Designing an antibody Fv against a DUF433 protein

The target is a DUF433 domain-containing protein from Corynebacterium: MTRFDRITADPAILGGKPHIRGLRISVSMIAEMVAGGKTIDTILDEYPYLDRDDIHQALSYTAALADKEYYLDTQRPA

The starting Fv, numbered sequentially along each chain, is: VH: QVQLQESGPGLVAPSQSLSITCTVSGFSLTRSAVNWVRQPPGKGLEWLGMILASGETFYNSALKSRLSISKDNSKSQVFLKMNSLHTDDTARYYCARMKGQKSDYWGQGTTVTVSS VL: DIVLTQSPASLSASVGETVTITCRASGNAYKRLAWYQQKQGKSPQLLVYYASKLADGVPSRFSGSGSGTQYSLKINSLQPDDFGSYYCQHNLEISTFGGGTKLEIK

Here is the predicted structure of the unmutated complex.
């Protein structure tokens, strides 16, 4: 099953970009906020519908992509 | 010191519009969301909507067609507008700061009576 | 939208007793469940957020618990100041409140 149970992808939401639990906030938006210097607490203040675990998973997902690990539920040859 | 204070019209006729201002101090509207909640006399709390630090808004599904929330960050003010008032809209209206996942500071509320 | 069913609607208890108020969600609330106390004529005051975290300054005799669709607020050793109304709230993009529980002195 997925390591990233809070990460979803739906073509109807944000053009299919990985996002949080069906919400209109993408993994990349969260990663950019952290890269820009925002703390997790600041992000939670600005987007109060997020949980701390959402932010942790978004960052872990980003790291997995950078590490050549691909966990999106995309088609893989069996 | 975090404070919120609501200011509204008191008495409004049915079918008219309601405008309430929440003036905040001790925190920035560019950093925190604000909720609006009302309470009819003798009844429970009803969430109306929320405005995020970004300015994005969310509304109670049953009231969405009549509600508008906006803000002016430089004036530290959040605005609630409700159209097409009914007598059932008589209530005490509150604004509250949303810090992270908690609504920790509330205004005193302002009473709005909708009566002909 | 999540509908919250709060029970009981009213409760009578004596100082020193322990009481439990429940809040049932119509779907999984994922611990995004808060509890508020409201005394007559006053604004609500946050007691618990994220199901079990105490707000600043709240006495430890208050505790929240639950997951999924079932949540509760427990008040140990009731004090005279604890009588009033209690509300649960689910908060996401859309928020909803429970119907309230009025806690009265016996």
């Amino acid at each position: 099953m997925t390591r990233f149970d809070r990460i979803t992808a739906d073509p109807a939401i944000l053009g299919g970009k990985p996002h949080i639990r069906g919400l209109r906030i993408s993994v990349s938006m969260i990663a950019e906020m952290v890269a820009g210097g925002k703390t997790i607490d600041t992000i939670l203040d600005e987007y109060p519908y997020l949980d701390r675990d959402d932010i942790h998973q978004a960052l872990s997902y980003t790291a997995a992509l950078a590490d050549k690990e691909y966990y999106l539920d995309t088609q893989r040859p069996a | 010191q975090v404070q919120l204070q609501e200011s509204g019209p008191g008495l409004v006729a049915p079918s008219q519009s309601l405008s309430i201002t929440c003036t905040v101090s001790g925190f920035s509207l560019t950093r925190s969301a604000v909720n609006w909640v009302r309470q009819p006399p003798g009844k429970g709390l009803e969430w109306l909507g929320m405005i995020l630090a970004s300015g994005e808004t969310f509304y109670n599904s049953a009231l969405k067609s009549r509600l508008s929330i906006s803000k002016d960050n430089s004036k530290s003010q959040v605005f609630l507008k409700m159209n097409s008032l009914h007598t059932d809209d008589t209530a005490r209206y509150y604004c509250a700061r949303m810090k992270g996942q908690k609504s920790d500071y509330w205004g005193q509320g302002t009473t709005v009576t909708v009566s002909s | 939208d999540i509908v919250l069913t709060q029970s009981p609607a009213s409760l009578s208890a004596s100082v020193g007793e322990t009481v439990t108020i429940t809040c049932r969600a119509s779907g999984n609330a994922y611990k995004r469940l808060a509890w508020y106390q409201q005394k007559q004529g006053k604004s609500p005051q946050l007691l618990v957020y994220y199901a079990s975290k105490l707000a600043d300054g709240v006495p430890s005799r208050f505790s929240g618990s639950g997951s999924g669709t079932q949540y509760s607020l427990k008040i140990n050793s009731l004090q005279p100041d604890d009588f009033g109304s209690y509300y649960c709230q689910h908060n996401l993009e859309i928020s909803t409140f429970g119907g309230g529980t009025k806690l009265e002195i016996k």

All structures and effects on binding here are computed, not measured.

Problem: Could you tell me whether heavy-chain R31K improves predicted affinity for the target?

Solution: No, predicted affinity is steady, and the starting design remains the current lead. In CDR-H1, arginine hydrogen-bonds to target Thr42, whereas the shorter lysine only grazes target Asp45 and Glu46. That bond seems dispensable.

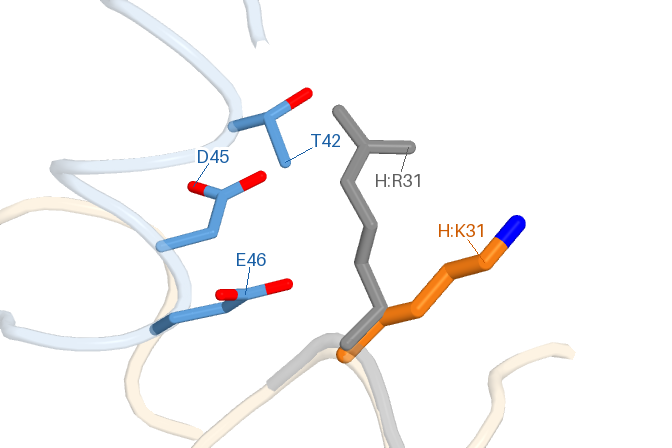
Heavy-chain R31K, with the old side chain gray, the new one orange, and target Thr42, Asp45 and Glu46 blue. Throughout, dashed lines are the polar contacts of just the one model drawn; only those that persist from model to model count as bonds in the text.

Problem: Do heavy-chain R31K and Q101H together improve modelled recognition?

Solution: No, modelled recognition is essentially unaffected, and the lead stays. Lys31 behaves as before. In CDR-H3, His101 keeps glutamine's hydrogen bond to the target's Leu50 backbone, but rests against target Asp51 instead of bonding to it, apparently at little cost.

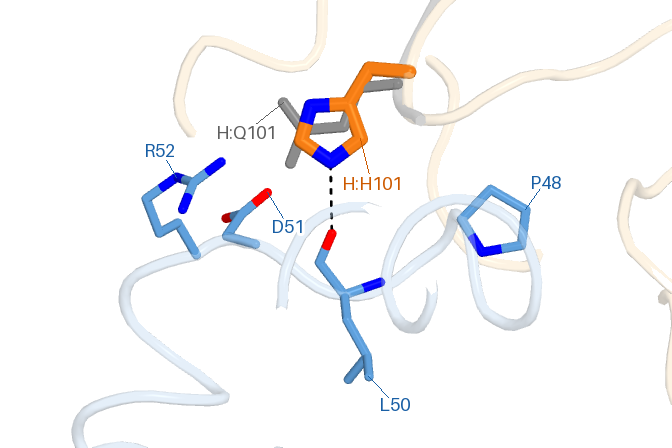
Heavy-chain Q101H near target Pro48, Leu50, Asp51 and Arg52.

Problem: Do heavy-chain A33F and light-chain Y50R make a better predicted binder?

Solution: No, a far worse one, which is discarded. Originally Ala33 in CDR-H1 sits against target Pro48, and Tyr50 in CDR-L2 against target Asp51. The mutant cannot be placed reliably on the target. Phenylalanine may be too large for alanine's space, but neither mutation is tested alone.

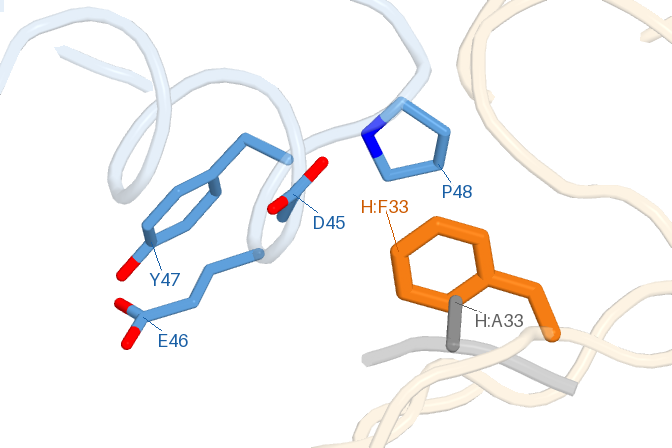
Heavy-chain A33F near target Asp45, Glu46, Tyr47 and Pro48.

Problem: Should the mutant with heavy-chain K99R and light-chain E93P be expected to bind worse than the current lead?

Solution: Yes, it is predicted to be worse, and is set aside. In CDR-H3, Arg99 still touches target Asp45 but lacks lysine's salt bridge, and heavy-chain Gly100 loses its backbone bond to the same aspartate. Pro93 in CDR-L3 keeps glutamate's packing on target Leu23 and Tyr49. The looser hold on Asp45 is a plausible cause.

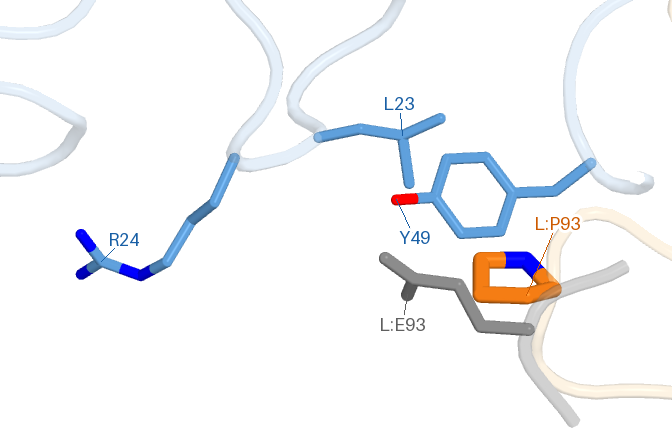
Light-chain E93P near target Leu23, Arg24 and Tyr49.

Problem: Rate heavy-chain L52K with light-chain E93G: helps, hurts, or neutral?

Solution: It hurts predicted binding badly, so the lead stays. In CDR-H2, Lys52 keeps leucine's contact with target Pro48, adds packing on Tyr47 and Tyr49, and hydrogen-bonds to Tyr49 and the Glu46 backbone. Gly93 leaves target Leu23 and hardly reaches Tyr49. Burying a charge among rings, or losing the light-chain packing, could outweigh the new bonds.

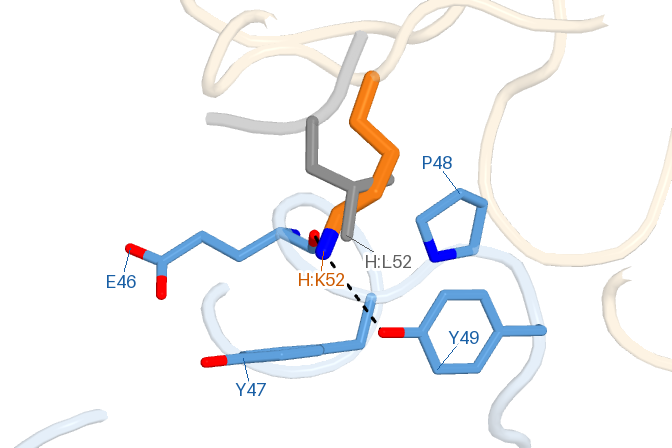
Heavy-chain L52K near target Glu46, Tyr47, Pro48 and Tyr49.

Problem: Are heavy-chain G100R and S103M predicted to strengthen or weaken binding?

Solution: They are predicted to strengthen it, and this mutant becomes the current lead. In CDR-H3, Gly100 offers only a backbone bond to target Asp45. Arg100 forms salt bridges with target Asp41 and Asp45, bonds to the Asp41 backbone and lies against Leu44, though it approaches the like-charged Arg52. Heavy-chain Leu52 also gains target Tyr47 and Tyr49. Position 103 has no lasting target contact either way, so arginine's fit to the acidic helix is the likelier explanation.

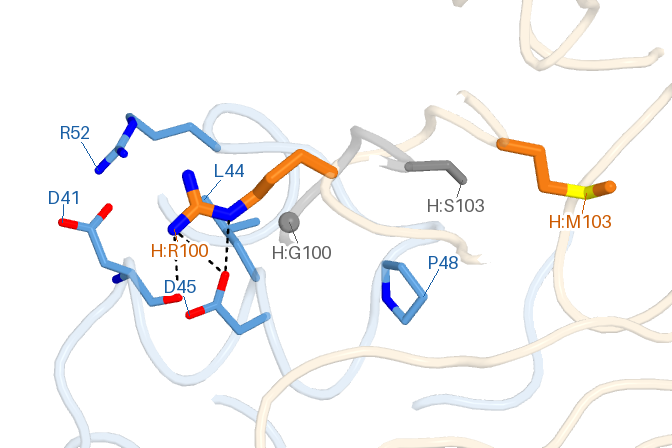
Heavy-chain G100R and S103M, with target Asp41, Leu44, Asp45, Pro48 and Arg52.

Problem: Would light-chain L92V with E93K improve predicted affinity?

Solution: No, predicted affinity drops, and neither mutation is kept. In CDR-L3, Val92 trades leucine's packing on target Gly22 and Leu23 for a backbone bond to target Arg21. Lys93 retains target Leu23 but loses glutamate's contact with Tyr49 and its bond to the Arg24 backbone. A positive charge may also suit this arginine-rich loop poorly.

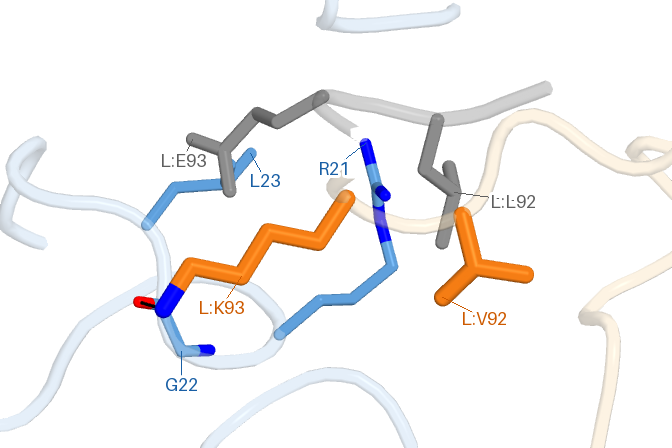
Light-chain E93K and L92V near target Arg21, Gly22 and Leu23, with the old binder laid onto the new pose.

Problem: Does light-chain Y50D confer better modelled recognition?

Solution: No, modelled recognition is about the same, and the lead is unchanged. Tyr50 hydrogen-bonds to target Arg6 and Asp51 in the lead, while aspartate makes no stable contact. Heavy-chain Gln101 gains bonds to the target's Pro48 and Leu50 backbone, which may compensate.

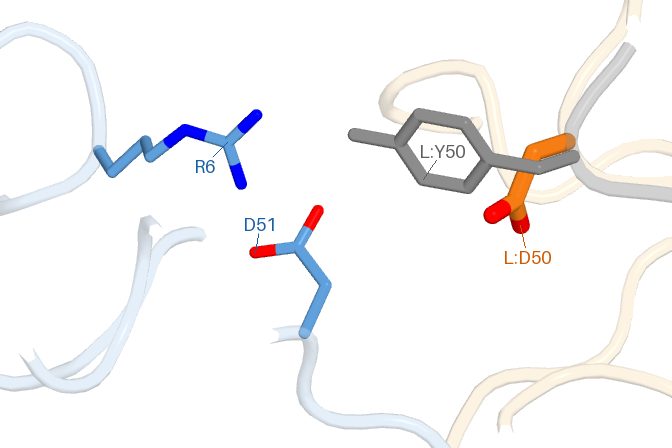
Light-chain Y50D near target Arg6 and Asp51.

Problem: Do heavy-chain A33L and light-chain Y50F give a better predicted binder?

Solution: No, a much worse one, and it is dropped. Leu33 still touches target Pro48, but heavy-chain Met50 and Leu52 lose contact with target Tyr49 and Tyr47, respectively. Lacking a hydroxyl, light-chain Phe50 merely rests on target Asp51. Since Y50D gives up the same hydrogen bonds harmlessly, suspicion falls on bulk at position 33.

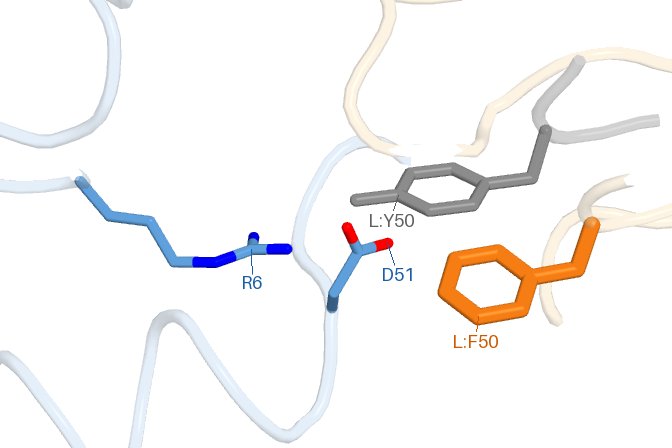
Light-chain Y50F near target Arg6 and Asp51.

Problem: Is the light-chain A51T mutant expected to bind worse than the current lead?

Solution: No, it is expected to bind better, and it takes the lead. Neither alanine nor threonine at this CDR-L2 position holds a contact with the target. Light-chain Glu93 gains packing on target Arg24, but the contacts do not really explain the improvement.

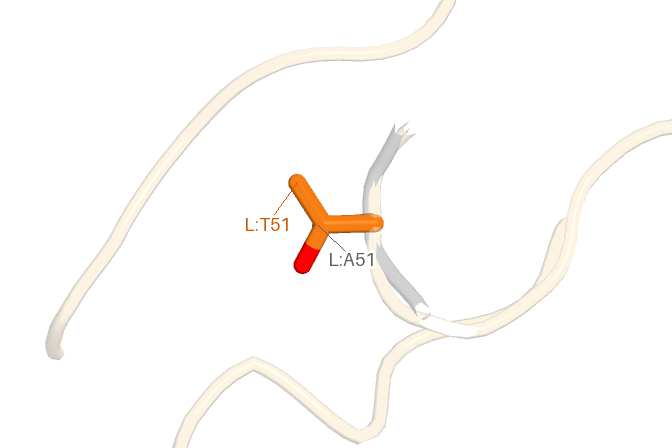
Light-chain A51T, with no target residue close enough to draw.

Problem: Do heavy-chain M98L and Q101R help, hurt, or make no difference?

Solution: They hurt predicted binding and are not kept. In CDR-H3, Leu98 touches target Pro48 as methionine does. Arg101 swaps glutamine's bond to the target's Leu50 backbone for packing on Leu50 and Asp51 and a salt bridge with Asp51. However, heavy-chain Ala33 and Ala53 lose target Pro48 and Glu46, respectively, and light-chain Tyr50 loses its bond to Asp51. The new bridge may come at the expense of the surrounding fit.

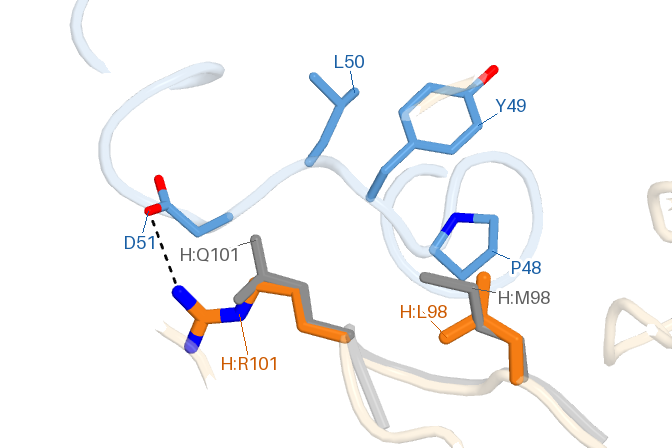
Heavy-chain Q101R and M98L near target Pro48, Tyr49, Leu50 and Asp51.

Problem: Is heavy-chain R100W predicted to strengthen or weaken binding?

Solution: It is predicted to weaken it greatly, so arginine stays. Tryptophan keeps the packing on target Leu44 but cannot form the salt bridges to Asp41 and Asp45. Heavy-chain Leu52 also slips off target Tyr47 and Tyr49. This single mutation suggests that the acidic helix needs a positive partner, which bulk cannot replace.

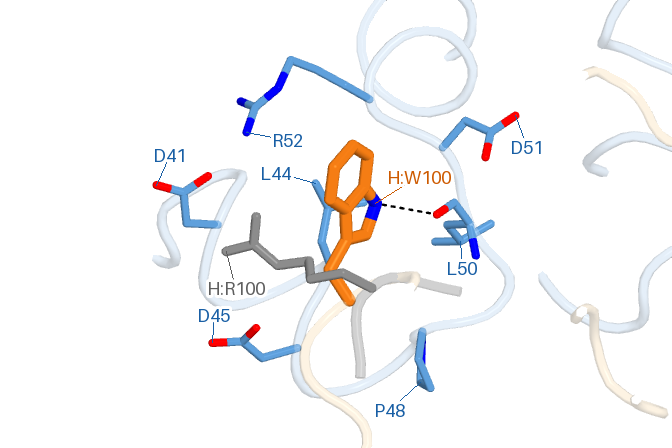
Heavy-chain R100W amid target Asp41, Leu44, Asp45, Pro48, Leu50, Asp51 and Arg52.

Problem: Could you tell me whether heavy-chain S54L and Q101L improve predicted affinity?

Solution: Yes, predicted affinity improves, making this the current lead. In CDR-H2, Leu54 reaches target Glu46, where serine has no steady contact. Leu101 keeps the main-chain bond to target Pro48 and, in place of glutamine's bond to the Leu50 backbone, extends its packing from target Tyr49 to Leu50 and Asp51. Both leucines add nonpolar contact, and either could be responsible.

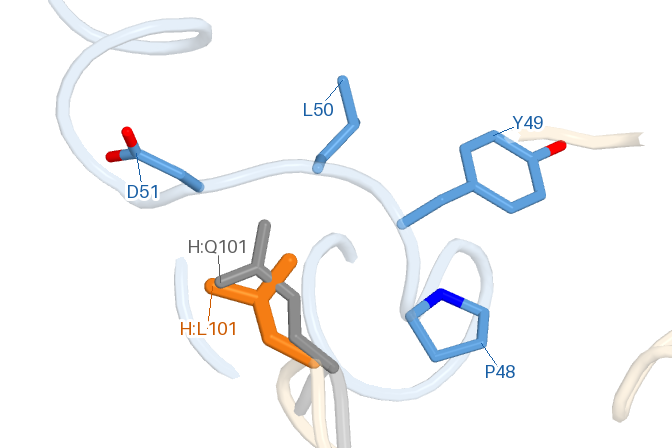
Heavy-chain Q101L near target Pro48, Tyr49, Leu50 and Asp51.

Problem: Do heavy-chain R100I and light-chain Y30N improve modelled recognition?

Solution: No, modelled recognition worsens, and the lead holds. Ile100 touches target Leu44 and Asp51 and makes a main-chain bond to Pro48, but the salt bridges to Asp41 and Asp45 disappear. In CDR-L1, Asn30 lies against target Arg21 and Gly22 as tyrosine does. As with R100W, the missing charge is the probable cause.

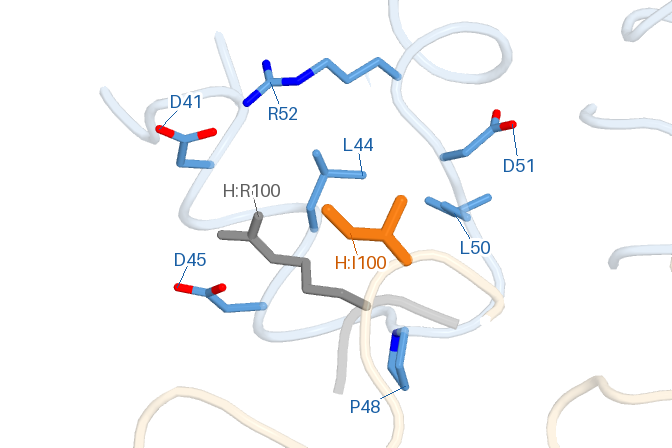
Heavy-chain R100I amid target Asp41, Leu44, Asp45, Pro48, Leu50, Asp51 and Arg52.

Problem: Do heavy-chain L54F and light-chain Y50M make a better predicted binder?

Solution: No, a worse one, which is set aside. Phe54 adds target Tyr47 to leucine's contact with Glu46, but neighboring heavy-chain Ala53 loses Glu46. Light-chain Met50 only brushes target Asp51, where tyrosine packs and hydrogen-bonds. Y50D was tolerated in an earlier lead, so the larger ring at 54 may be the trouble, though this is uncertain.

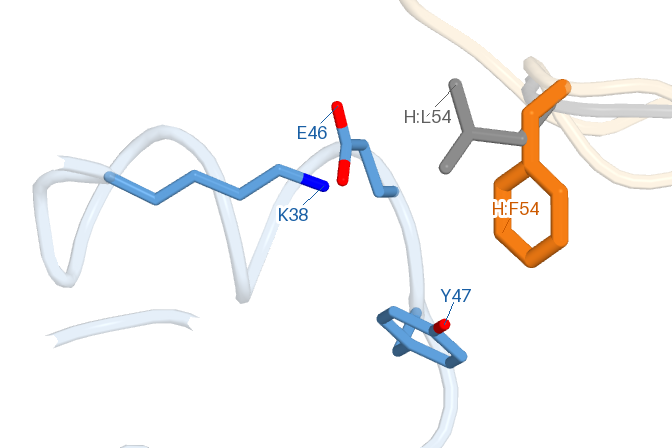
Heavy-chain L54F near target Lys38, Glu46 and Tyr47.

Problem: Is the heavy-chain L52Y mutant expected to bind worse than the current lead?

Solution: Yes, it is predicted to be far worse, and leucine stays. Tyrosine retains target Pro48 and Tyr49 but loses Tyr47, while heavy-chain Ala33 and Ala53 come away from target Pro48 and Glu46, respectively. Taken with the L52K mutant, this suggests a snug site suited to a compact, nonpolar side chain.

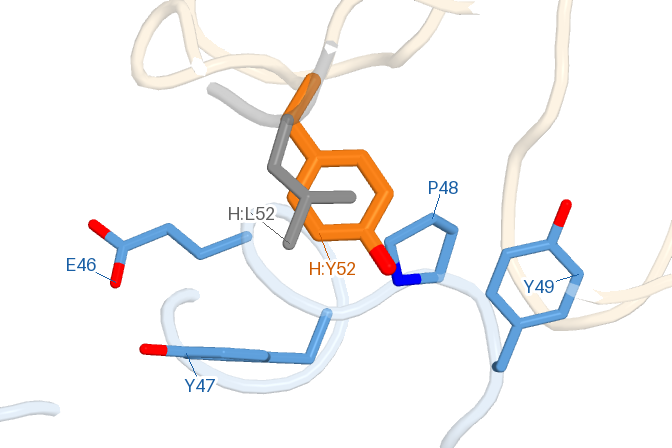
Heavy-chain L52Y near target Glu46, Tyr47, Pro48 and Tyr49.

The best design carries heavy-chain S54L, G100R, Q101L and S103M with light-chain A51T. It is predicted to bind far better than the start, with a confidently modelled interface.

Its sequence is: VH: QVQLQESGPGLVAPSQSLSITCTVSGFSLTRSAVNWVRQPPGKGLEWLGMILALGETFYNSALKSRLSISKDNSKSQVFLKMNSLHTDDTARYYCARMKRLKMDYWGQGTTVTVSS VL: DIVLTQSPASLSASVGETVTITCRASGNAYKRLAWYQQKQGKSPQLLVYYTSKLADGVPSRFSGSGSGTQYSLKINSLQPDDFGSYYCQHNLEISTFGGGTKLEIK

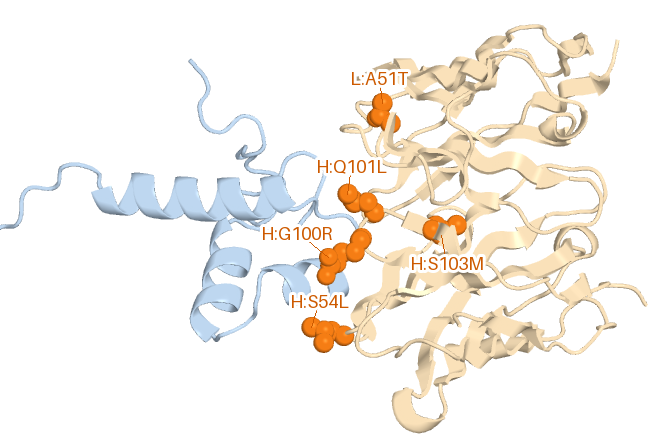
The final complex, with the target pale blue, the binder pale orange, and side chains that differ from the start as orange spheres.

The predictions favor positive charge facing the target's acidic helix, with heavy-chain Arg100 bridging Asp41 and Asp45, supported by heavy-chain Lys99 at Asp45. Around the target's stretch from Glu46 to Asp51, they favor a small heavy-chain Ala33 and aliphatic leucines at heavy-chain 52, 54 and 101. On the light chain, they favor keeping Leu92 and Glu93 against the target's Leu23 loop, and threonine at 51, for unclear reasons. Light-chain Tyr50 appears less essential.

They disfavor uncharged replacements for heavy-chain Arg100 and tyrosine at heavy-chain 52. Less certainly, because the mutations come in pairs, they disfavor bulk at heavy-chain 33 or 54, lysine at heavy-chain 52, and replacing light-chain Glu93. An extra hydrogen bond or salt bridge does not guarantee better predicted binding when the packing around it suffers.